# A nanobody against bacterial ferredoxin

The nanobody covers a face of bacterial ferredoxin made of two short helices, the loops beside them and the edge of a strand. Exposed leucine, methionine and proline side chains lie there among serines, glutamines and glutamates. All structures and outcomes here come from computation, and none has been checked by experiment.

Target sequence: MRLTVNLRTCLRSGQCTYMHPRLFREGEDGFPVVLVEHPEGELLQEAQEAAELCPSSSIQLLEENAAG

Starting nanobody: QVQLQESGGGLVQAGESLRLSCAASGGTSSIVLMGWFRQAPGKEREFVASITVKYGFPYAMDFVKGRFTISRDNSKNTLYLQMNSLKPEDTAVYYCAAKLRGGYYLPGYENYYWGQGTQVTVSS

Backbone model:
Amino acid sequence: MRLTVNLRTCLRSGQCTYMHPRLFREGEDGFPVVLVEHPEGELLQEAQEAAELCPSSSIQLLEENAAG
Amino acid sequence: QVQLQESGGGLVQAGESLRLSCAASGGTSSIVLMGWFRQAPGKEREFVASITVKYGFPYAMDFVKGRFTISRDNSKNTLYLQMNSLKPEDTAVYYCAAKLRGGYYLPGYENYYWGQGTQVTVSS
């Protein structure tokens, strides 16, 4: 699983950086920077919550194995 | 199925206030985020504000920041939008919206459930 942020749709709300500081920090111009690109265990559960709560759904968890 | 019912819209003069309410019912334990959108005549629906259900983290877009306050009463499953210092450009249909648990891969606003909307008209 790869944790990503779509910067084109991100509202720059500060929600993810405030609520999930182990996964994100505030970068330039208020956009989040992903600190853990491949979260596992507790961090994966936290990343799923962050993606779920994003108002514009700009935080996404993507499967890396497209060939399956 | 979650159902959302807005109320509190109406006609007001510029500078006045309104409070919108949204009652949620049907499967509300799955709601993780609630919010308000608006759609003015001839324009696309736009995001106004949201609040997380579990954490109570509010956010409002800059064009309403300082004027609109989103809040929620957990005991009543009711979302509020306090709209102060209203301007004619705030005239729109206001929609209550909710995101449910489990929508990680749906883009944009596609995983929102919508109310029917309530009209807010601000005259100069």

Numbering is sequential along each chain, not by an antibody scheme. At the start, the binder's CDR1 rests on target L53 and P55, and its CDR2 spreads from target L11 across Q15 and M19 to L53. CDR3 hydrogen-bonds along the target's stretch from E52 to S57. Each round makes substitutions in the working design, the best one so far, and is compared with it.

## CDR3 and the target's L11 loop

The first round combines L100F, L106F and Y109D in CDR3. Binder L100 has no steady contact, L106 grazes target S57, and Y109 packs against target S56. The variant ranks worse, so the starting design stays. F100 only brushes target E52, F106 and D109 make no lasting contact, and binder G108 loses its backbone hydrogen bond to target S57. Removing the ring at 109 may loosen this part of the loop, though the three effects cannot be separated.

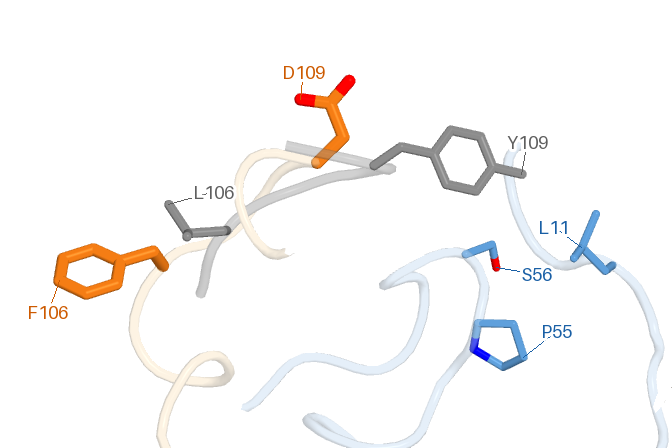
Y109D and L106F near target L11, P55 and S56, with old side chains in gray, new ones in orange and target residues in blue. In every panel, a dashed line is a polar contact in that particular model; the text goes by what most predictions agree on, which may be fewer bonds.

Next come L33V, Y59F and P107Q. Binder L33 lies on target P55, and P107 skims target S57 and Q60. Y59 packs on target L11 and S13 and hydrogen-bonds to the L11 backbone. This combination ranks better and becomes the working design. V33 now meets target L53, F59 keeps the packing without the hydrogen bond, and Q107 stays peripheral. Binder S50 eases off target P55, while the backbones of binder L106 and G108 gain hydrogen bonds to target Q60 and S56, respectively. A better seated CDR3 could explain the gain, but no single substitution can claim it.

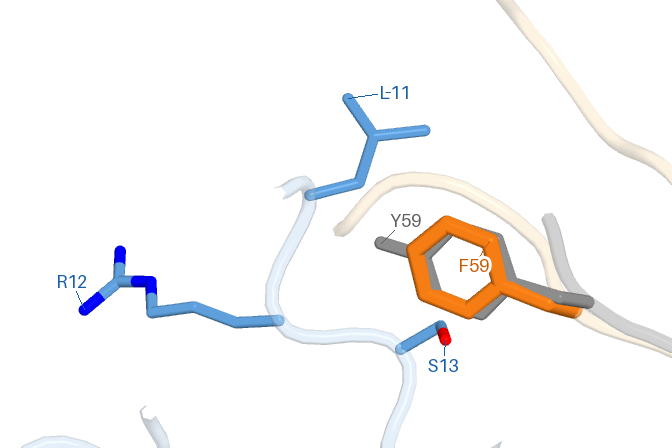
Y59F beside target L11, R12 and S13.

F59Q then replaces the binder ring lying against target L11 and S13. It ranks worse and is dropped. Q59 hydrogen-bonds to target S13 and Q15 and packs on Q15, but leaves L11. Binder S50 and Y109 pick up target P55, while G102 loses its backbone hydrogen bond to target E52. The new polar contacts apparently do not repay the loss of a ring over the leucine.

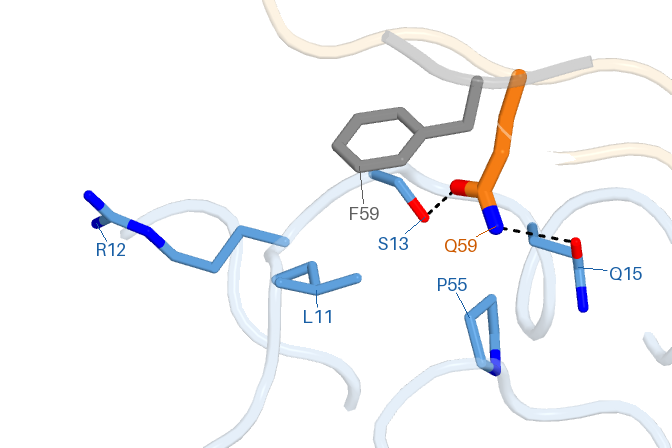
F59Q with target L11, R12, S13, Q15 and P55.

## Along the target from E52 to S57

V33L, K99R and Q107Y are tried together. Binder V33 touches target L53, and Q107 grazes target S57 and Q60. K99 hydrogen-bonds to target S57 and to the backbone of E52 and C54. The result ranks worse, and the working design stands. L33 returns to target P55, Y107 remains marginal, and R99 keeps the bonds to C54 and S57 but not to E52. Binder Y109 gains target P55, and Y104 loses target L61. Lysine's compact ammonium group may fit this cluster of oxygens better than arginine's flat guanidinium, though the other substitutions could contribute.

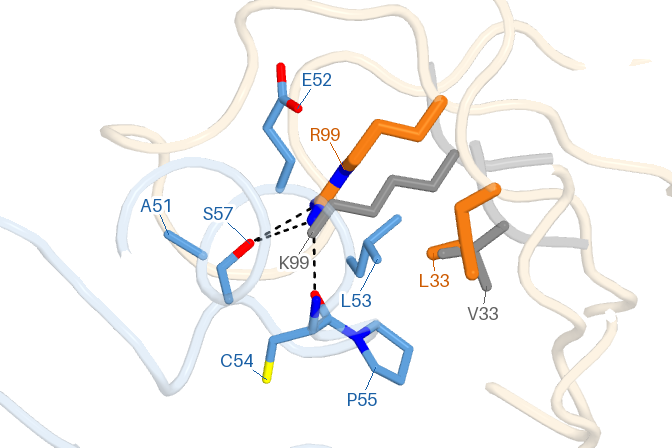
K99R and V33L along the target stretch from A51 to P55, with S57.

The following round makes K99Y, R101H and Y104F. Binder K99 holds those same hydrogen bonds, R101 barely reaches target E52, and Y104 packs on target Q48 and L61. The variant ranks far worse and is set aside. It has no reliable docked position, so its contacts cannot be read. A plausible cause is that tyrosine cannot reproduce the lysine's bonding, but that substitution is not tested alone.

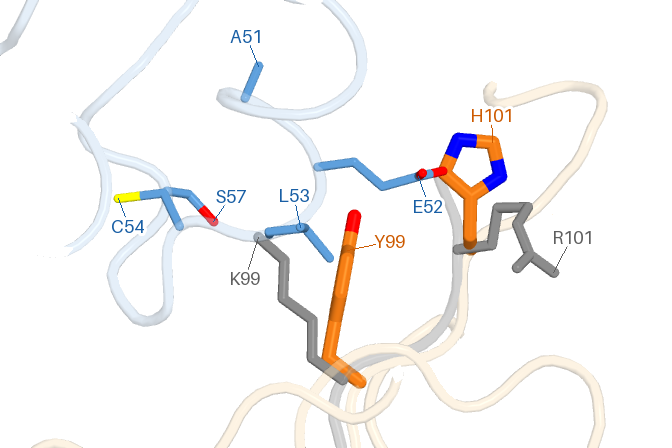
K99Y and R101H, with the variant laid onto the earlier design's pose, near target A51 to C54 and S57.

Y104N and Y112I remove two CDR3 tyrosines. Y104 lies against target Q48 and L61, and Y112 hydrogen-bonds to the backbone of target P55. This pair ranks far worse and is discarded. Neither new residue keeps a steady contact, and the backbone hydrogen bonds from binder L106 and G108 to target Q60, S56 and S57 disappear. One or both rings probably help hold the loop against the target.

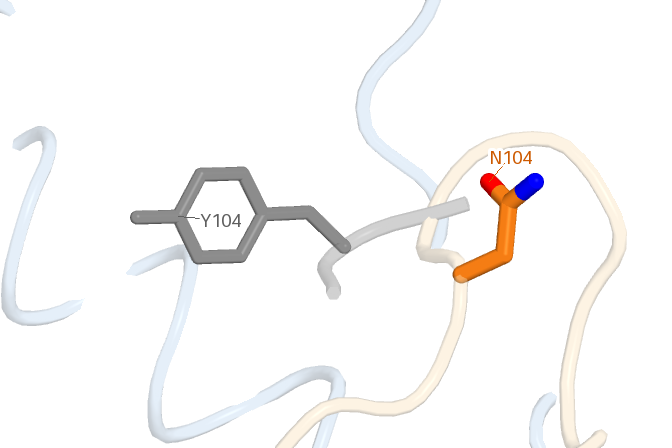
Y104N, with the old binder laid onto the new pose and no target residue close enough to be drawn.

Y112D changes only the binder tyrosine bonded to the target's P55 backbone. The design ranks far worse, and Y112 stays. The prediction no longer settles on a convincing complex. Aspartate is much shorter and, when charged, cannot donate a hydrogen bond to a backbone carbonyl, which may explain why it does not stand in for tyrosine.

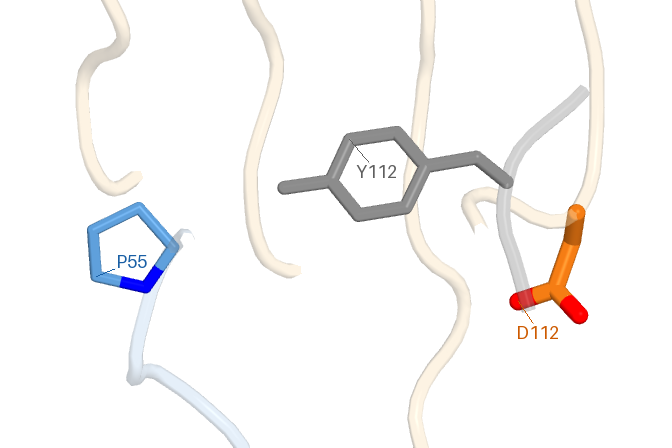
Y112D beside target P55.

## CDR2 and its neighbours

S50D puts a charge at the base of CDR2, where the binder's serine just grazes target P55. It ranks far worse and is not kept. D50 hydrogen-bonds to target Q15, binder T52 reaches target M19, and binder K54 forms a salt bridge with target E49. However, binder F57 leaves target M19, and K99 and L106 lose their hydrogen bonds to target S57 and Q60. A carboxylate in this enclosed spot is probably costly to strip of water, and it seems to shift the surrounding interface.

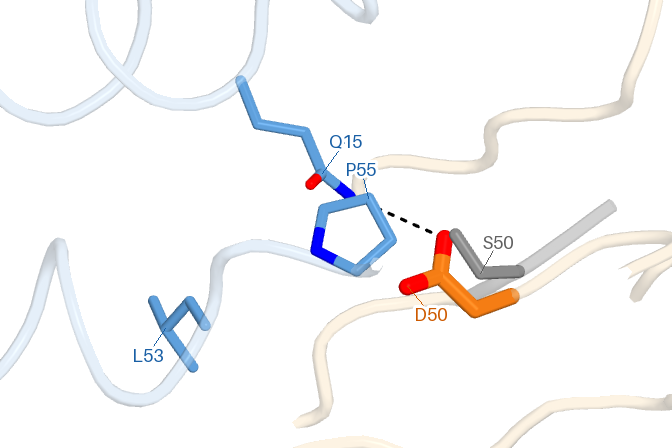
S50D among target Q15, L53 and P55.

The next round pairs Y55A with G102L. Binder Y55 packs on target M19, E49 and L53 and hydrogen-bonds to E49, while the G102 backbone bonds to target E52. The pair ranks better, and both substitutions enter the working design. A55 only brushes target M19, and L102 has no steady partner. Binder Y104 also loses target L61, and L106 loses its bond to target Q60. These contact changes are all losses and do not explain the improvement.

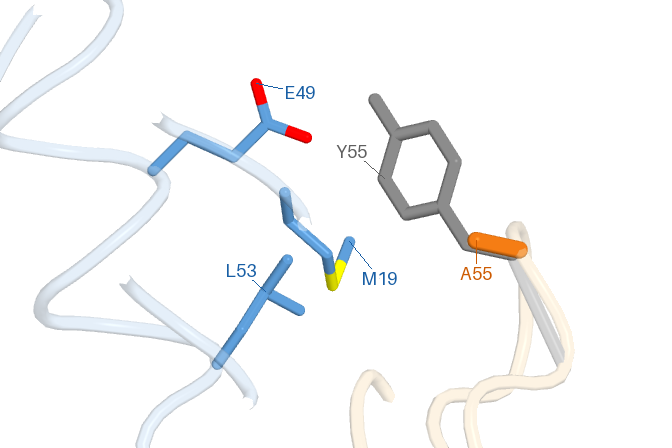
Y55A near target M19, E49 and L53.

F59L revisits the binder phenylalanine packed on target L11 and S13. The variant ranks far worse, so F59 remains. L59 touches S13 but no longer L11. Glutamine lost the same contact, which suggests that the position needs the reach and flat face of a ring, and that being hydrophobic is not enough.

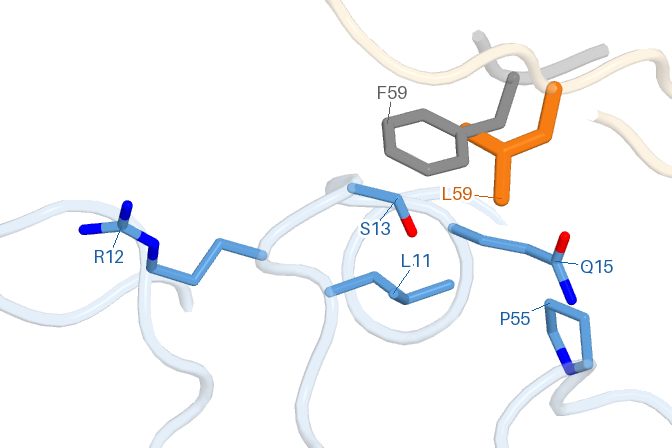
F59L with target L11, R12, S13, Q15 and P55.

V33I and S50T each add a single carbon to the binder. V33 rests on target L53, and S50 lies at the fringe of target P55. Together they rank far worse and are dropped. I33 touches both L53 and P55, while T50 still barely meets P55. The contacts show no clear cause, though two larger side chains near the proline may crowd it.

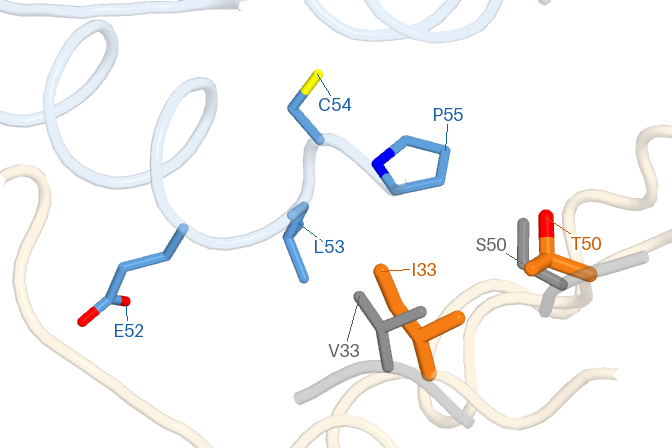
V33I and S50T beside target E52, L53, C54 and P55.

F59Y, R101M and Q107M follow. Binder F59 covers target L11 and S13, R101 now packs on target E52, and Q107 skims target S57 and Q60. This set ranks far worse, leaving the working design unchanged. Y59 keeps the packing and regains its hydrogen bond to the L11 backbone. M101 barely touches E52, M107 packs on Q60, and binder Y105 reaches target L61. Losing a positive charge beside the glutamate may matter, as may the extra hydroxyl at 59, but neither is isolated.

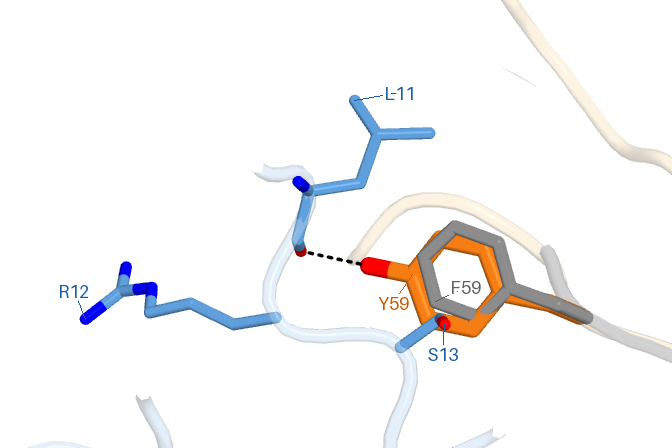
F59Y beside target L11, R12 and S13.

## The CDR3 rim and the patch around target M19

G103R and L106K add positive charges to CDR3. Binder G103 has no steady contact, and L106 only grazes target S57 and Q60. The variant ranks about the same and is not carried forward. Neither new side chain finds a lasting partner, so both probably face solvent, where long charged residues are easily accommodated.

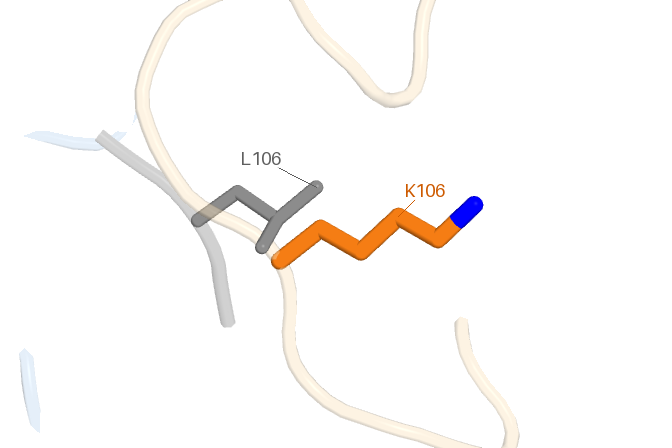
L106K, with no target residue close enough to be drawn.

T52L alters a CDR2 threonine that packs on target Q15. It ranks better and joins the working design. L52 keeps Q15 and extends to target M19 and L53. Binder A55 settles on M19 and Y104 gains target M1 and L61, while R101 loses its packing on target E52. The longer, nonpolar leucine probably fills the space between the target's two helices, shielding hydrophobic side chains that threonine covered poorly.

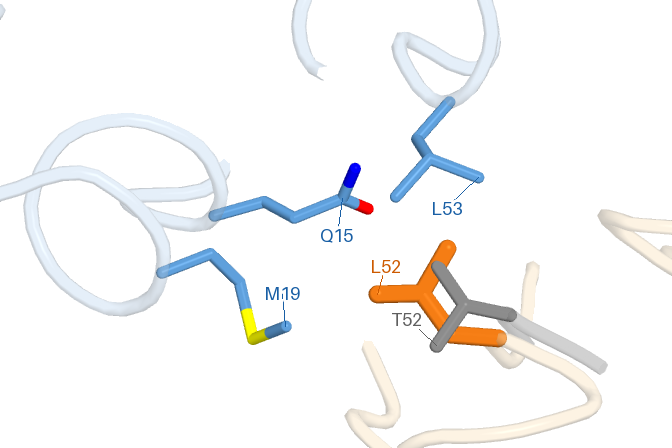
T52L among target Q15, M19 and L53.

A55I and G108L enlarge two small binder residues. A55 packs on target M19, and the G108 backbone hydrogen-bonds to target S56 and S57. The pair ranks worse and is left out. I55 still touches M19, L108 keeps the backbone bonds and adds packing on target T9, and binder R101 regains target E52. The contacts do not account for the decline. Bulk at 55 or lost glycine flexibility at 108 could be responsible.

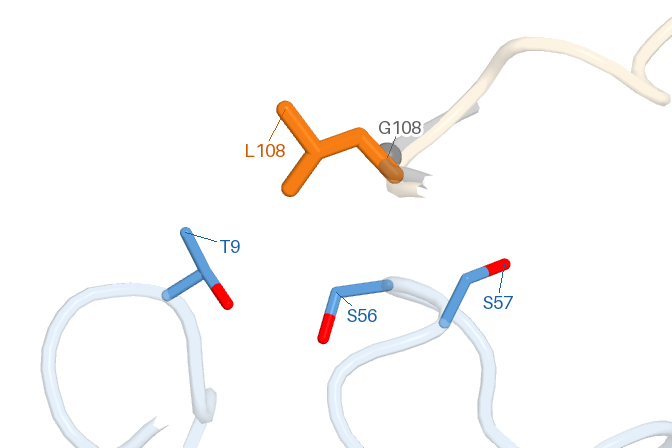
G108L near target T9, S56 and S57.

Another round combines L52Y, L106F and Y112F. Binder L52 spans target Q15, M19 and L53, and L106 brushes target S57. Y112 packs on target P55 and hydrogen-bonds to its backbone. The variant ranks far worse and is not adopted. No dependable binding pose emerges. Phenylalanine lacks the hydroxyl that bonds at 112, and tyrosine may be too large at 52, so either could unsettle the complex.

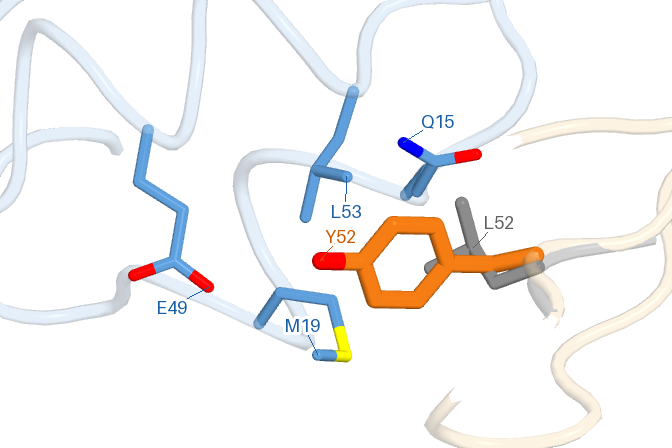
L52Y, with the variant laid onto the earlier design's pose, near target Q15, M19, E49 and L53.

## The whole interface

The best design is the one from the T52L round, carrying L33V, T52L, Y55A, Y59F, G102L and P107Q. It ranks far better than the starting nanobody, and its predicted interface is moderately confident.

Final nanobody: QVQLQESGGGLVQAGESLRLSCAASGGTSSIVVMGWFRQAPGKEREFVASILVKAGFPFAMDFVKGRFTISRDNSKNTLYLQMNSLKPEDTAVYYCAAKLRLGYYLQGYENYYWGQGTQVTVSS

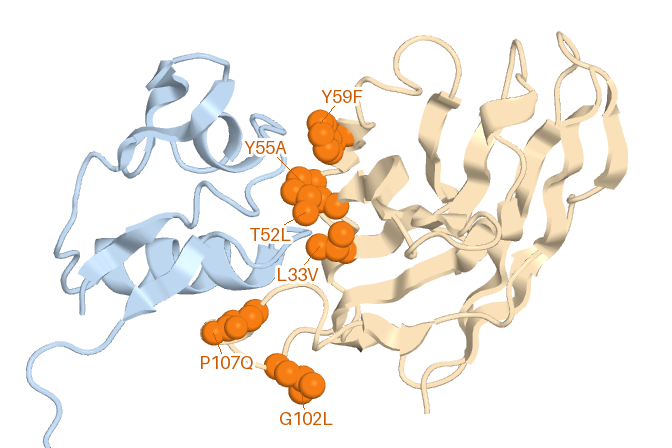
The final complex, with the target in pale blue, the binder in pale orange and side chains that differ from the start as orange spheres.

## What this target wants from a binder

The predictions favor nonpolar side chains of well-matched size over the target's exposed hydrophobic patches. Leucine at binder 52 covers target Q15, M19 and L53, with V32 and V33 also on L53, A55 on M19 and F57 on G14, Q15 and Y18. Phenylalanine at binder 59 covers target L11 alongside framework F47 and M61. The choices at 52 and 59 are supported by single substitutions, whereas V33 and A55 arrive only in combinations.

Along target E52 to S57, the predictions favor well-placed hydrogen bonds. These come from lysine at binder 99, the backbone of G108, and tyrosine at 112 against P55. Binder R101 adds a salt bridge to target E52, Y109 packs on target P55 and S56, and Y104 covers target M1, Q48 and L61.

The clearest things to avoid are aspartate at binder 50 or 112 and glutamine or leucine at 59. More tentatively, the predictions disfavor replacing K99 or Y104, or adding bulk at 33, 50, 55 or 108. Positive charges at 103 and 106 are tolerated without benefit. An extra contact alone is a poor guide, since several variants gain one and still rank worse.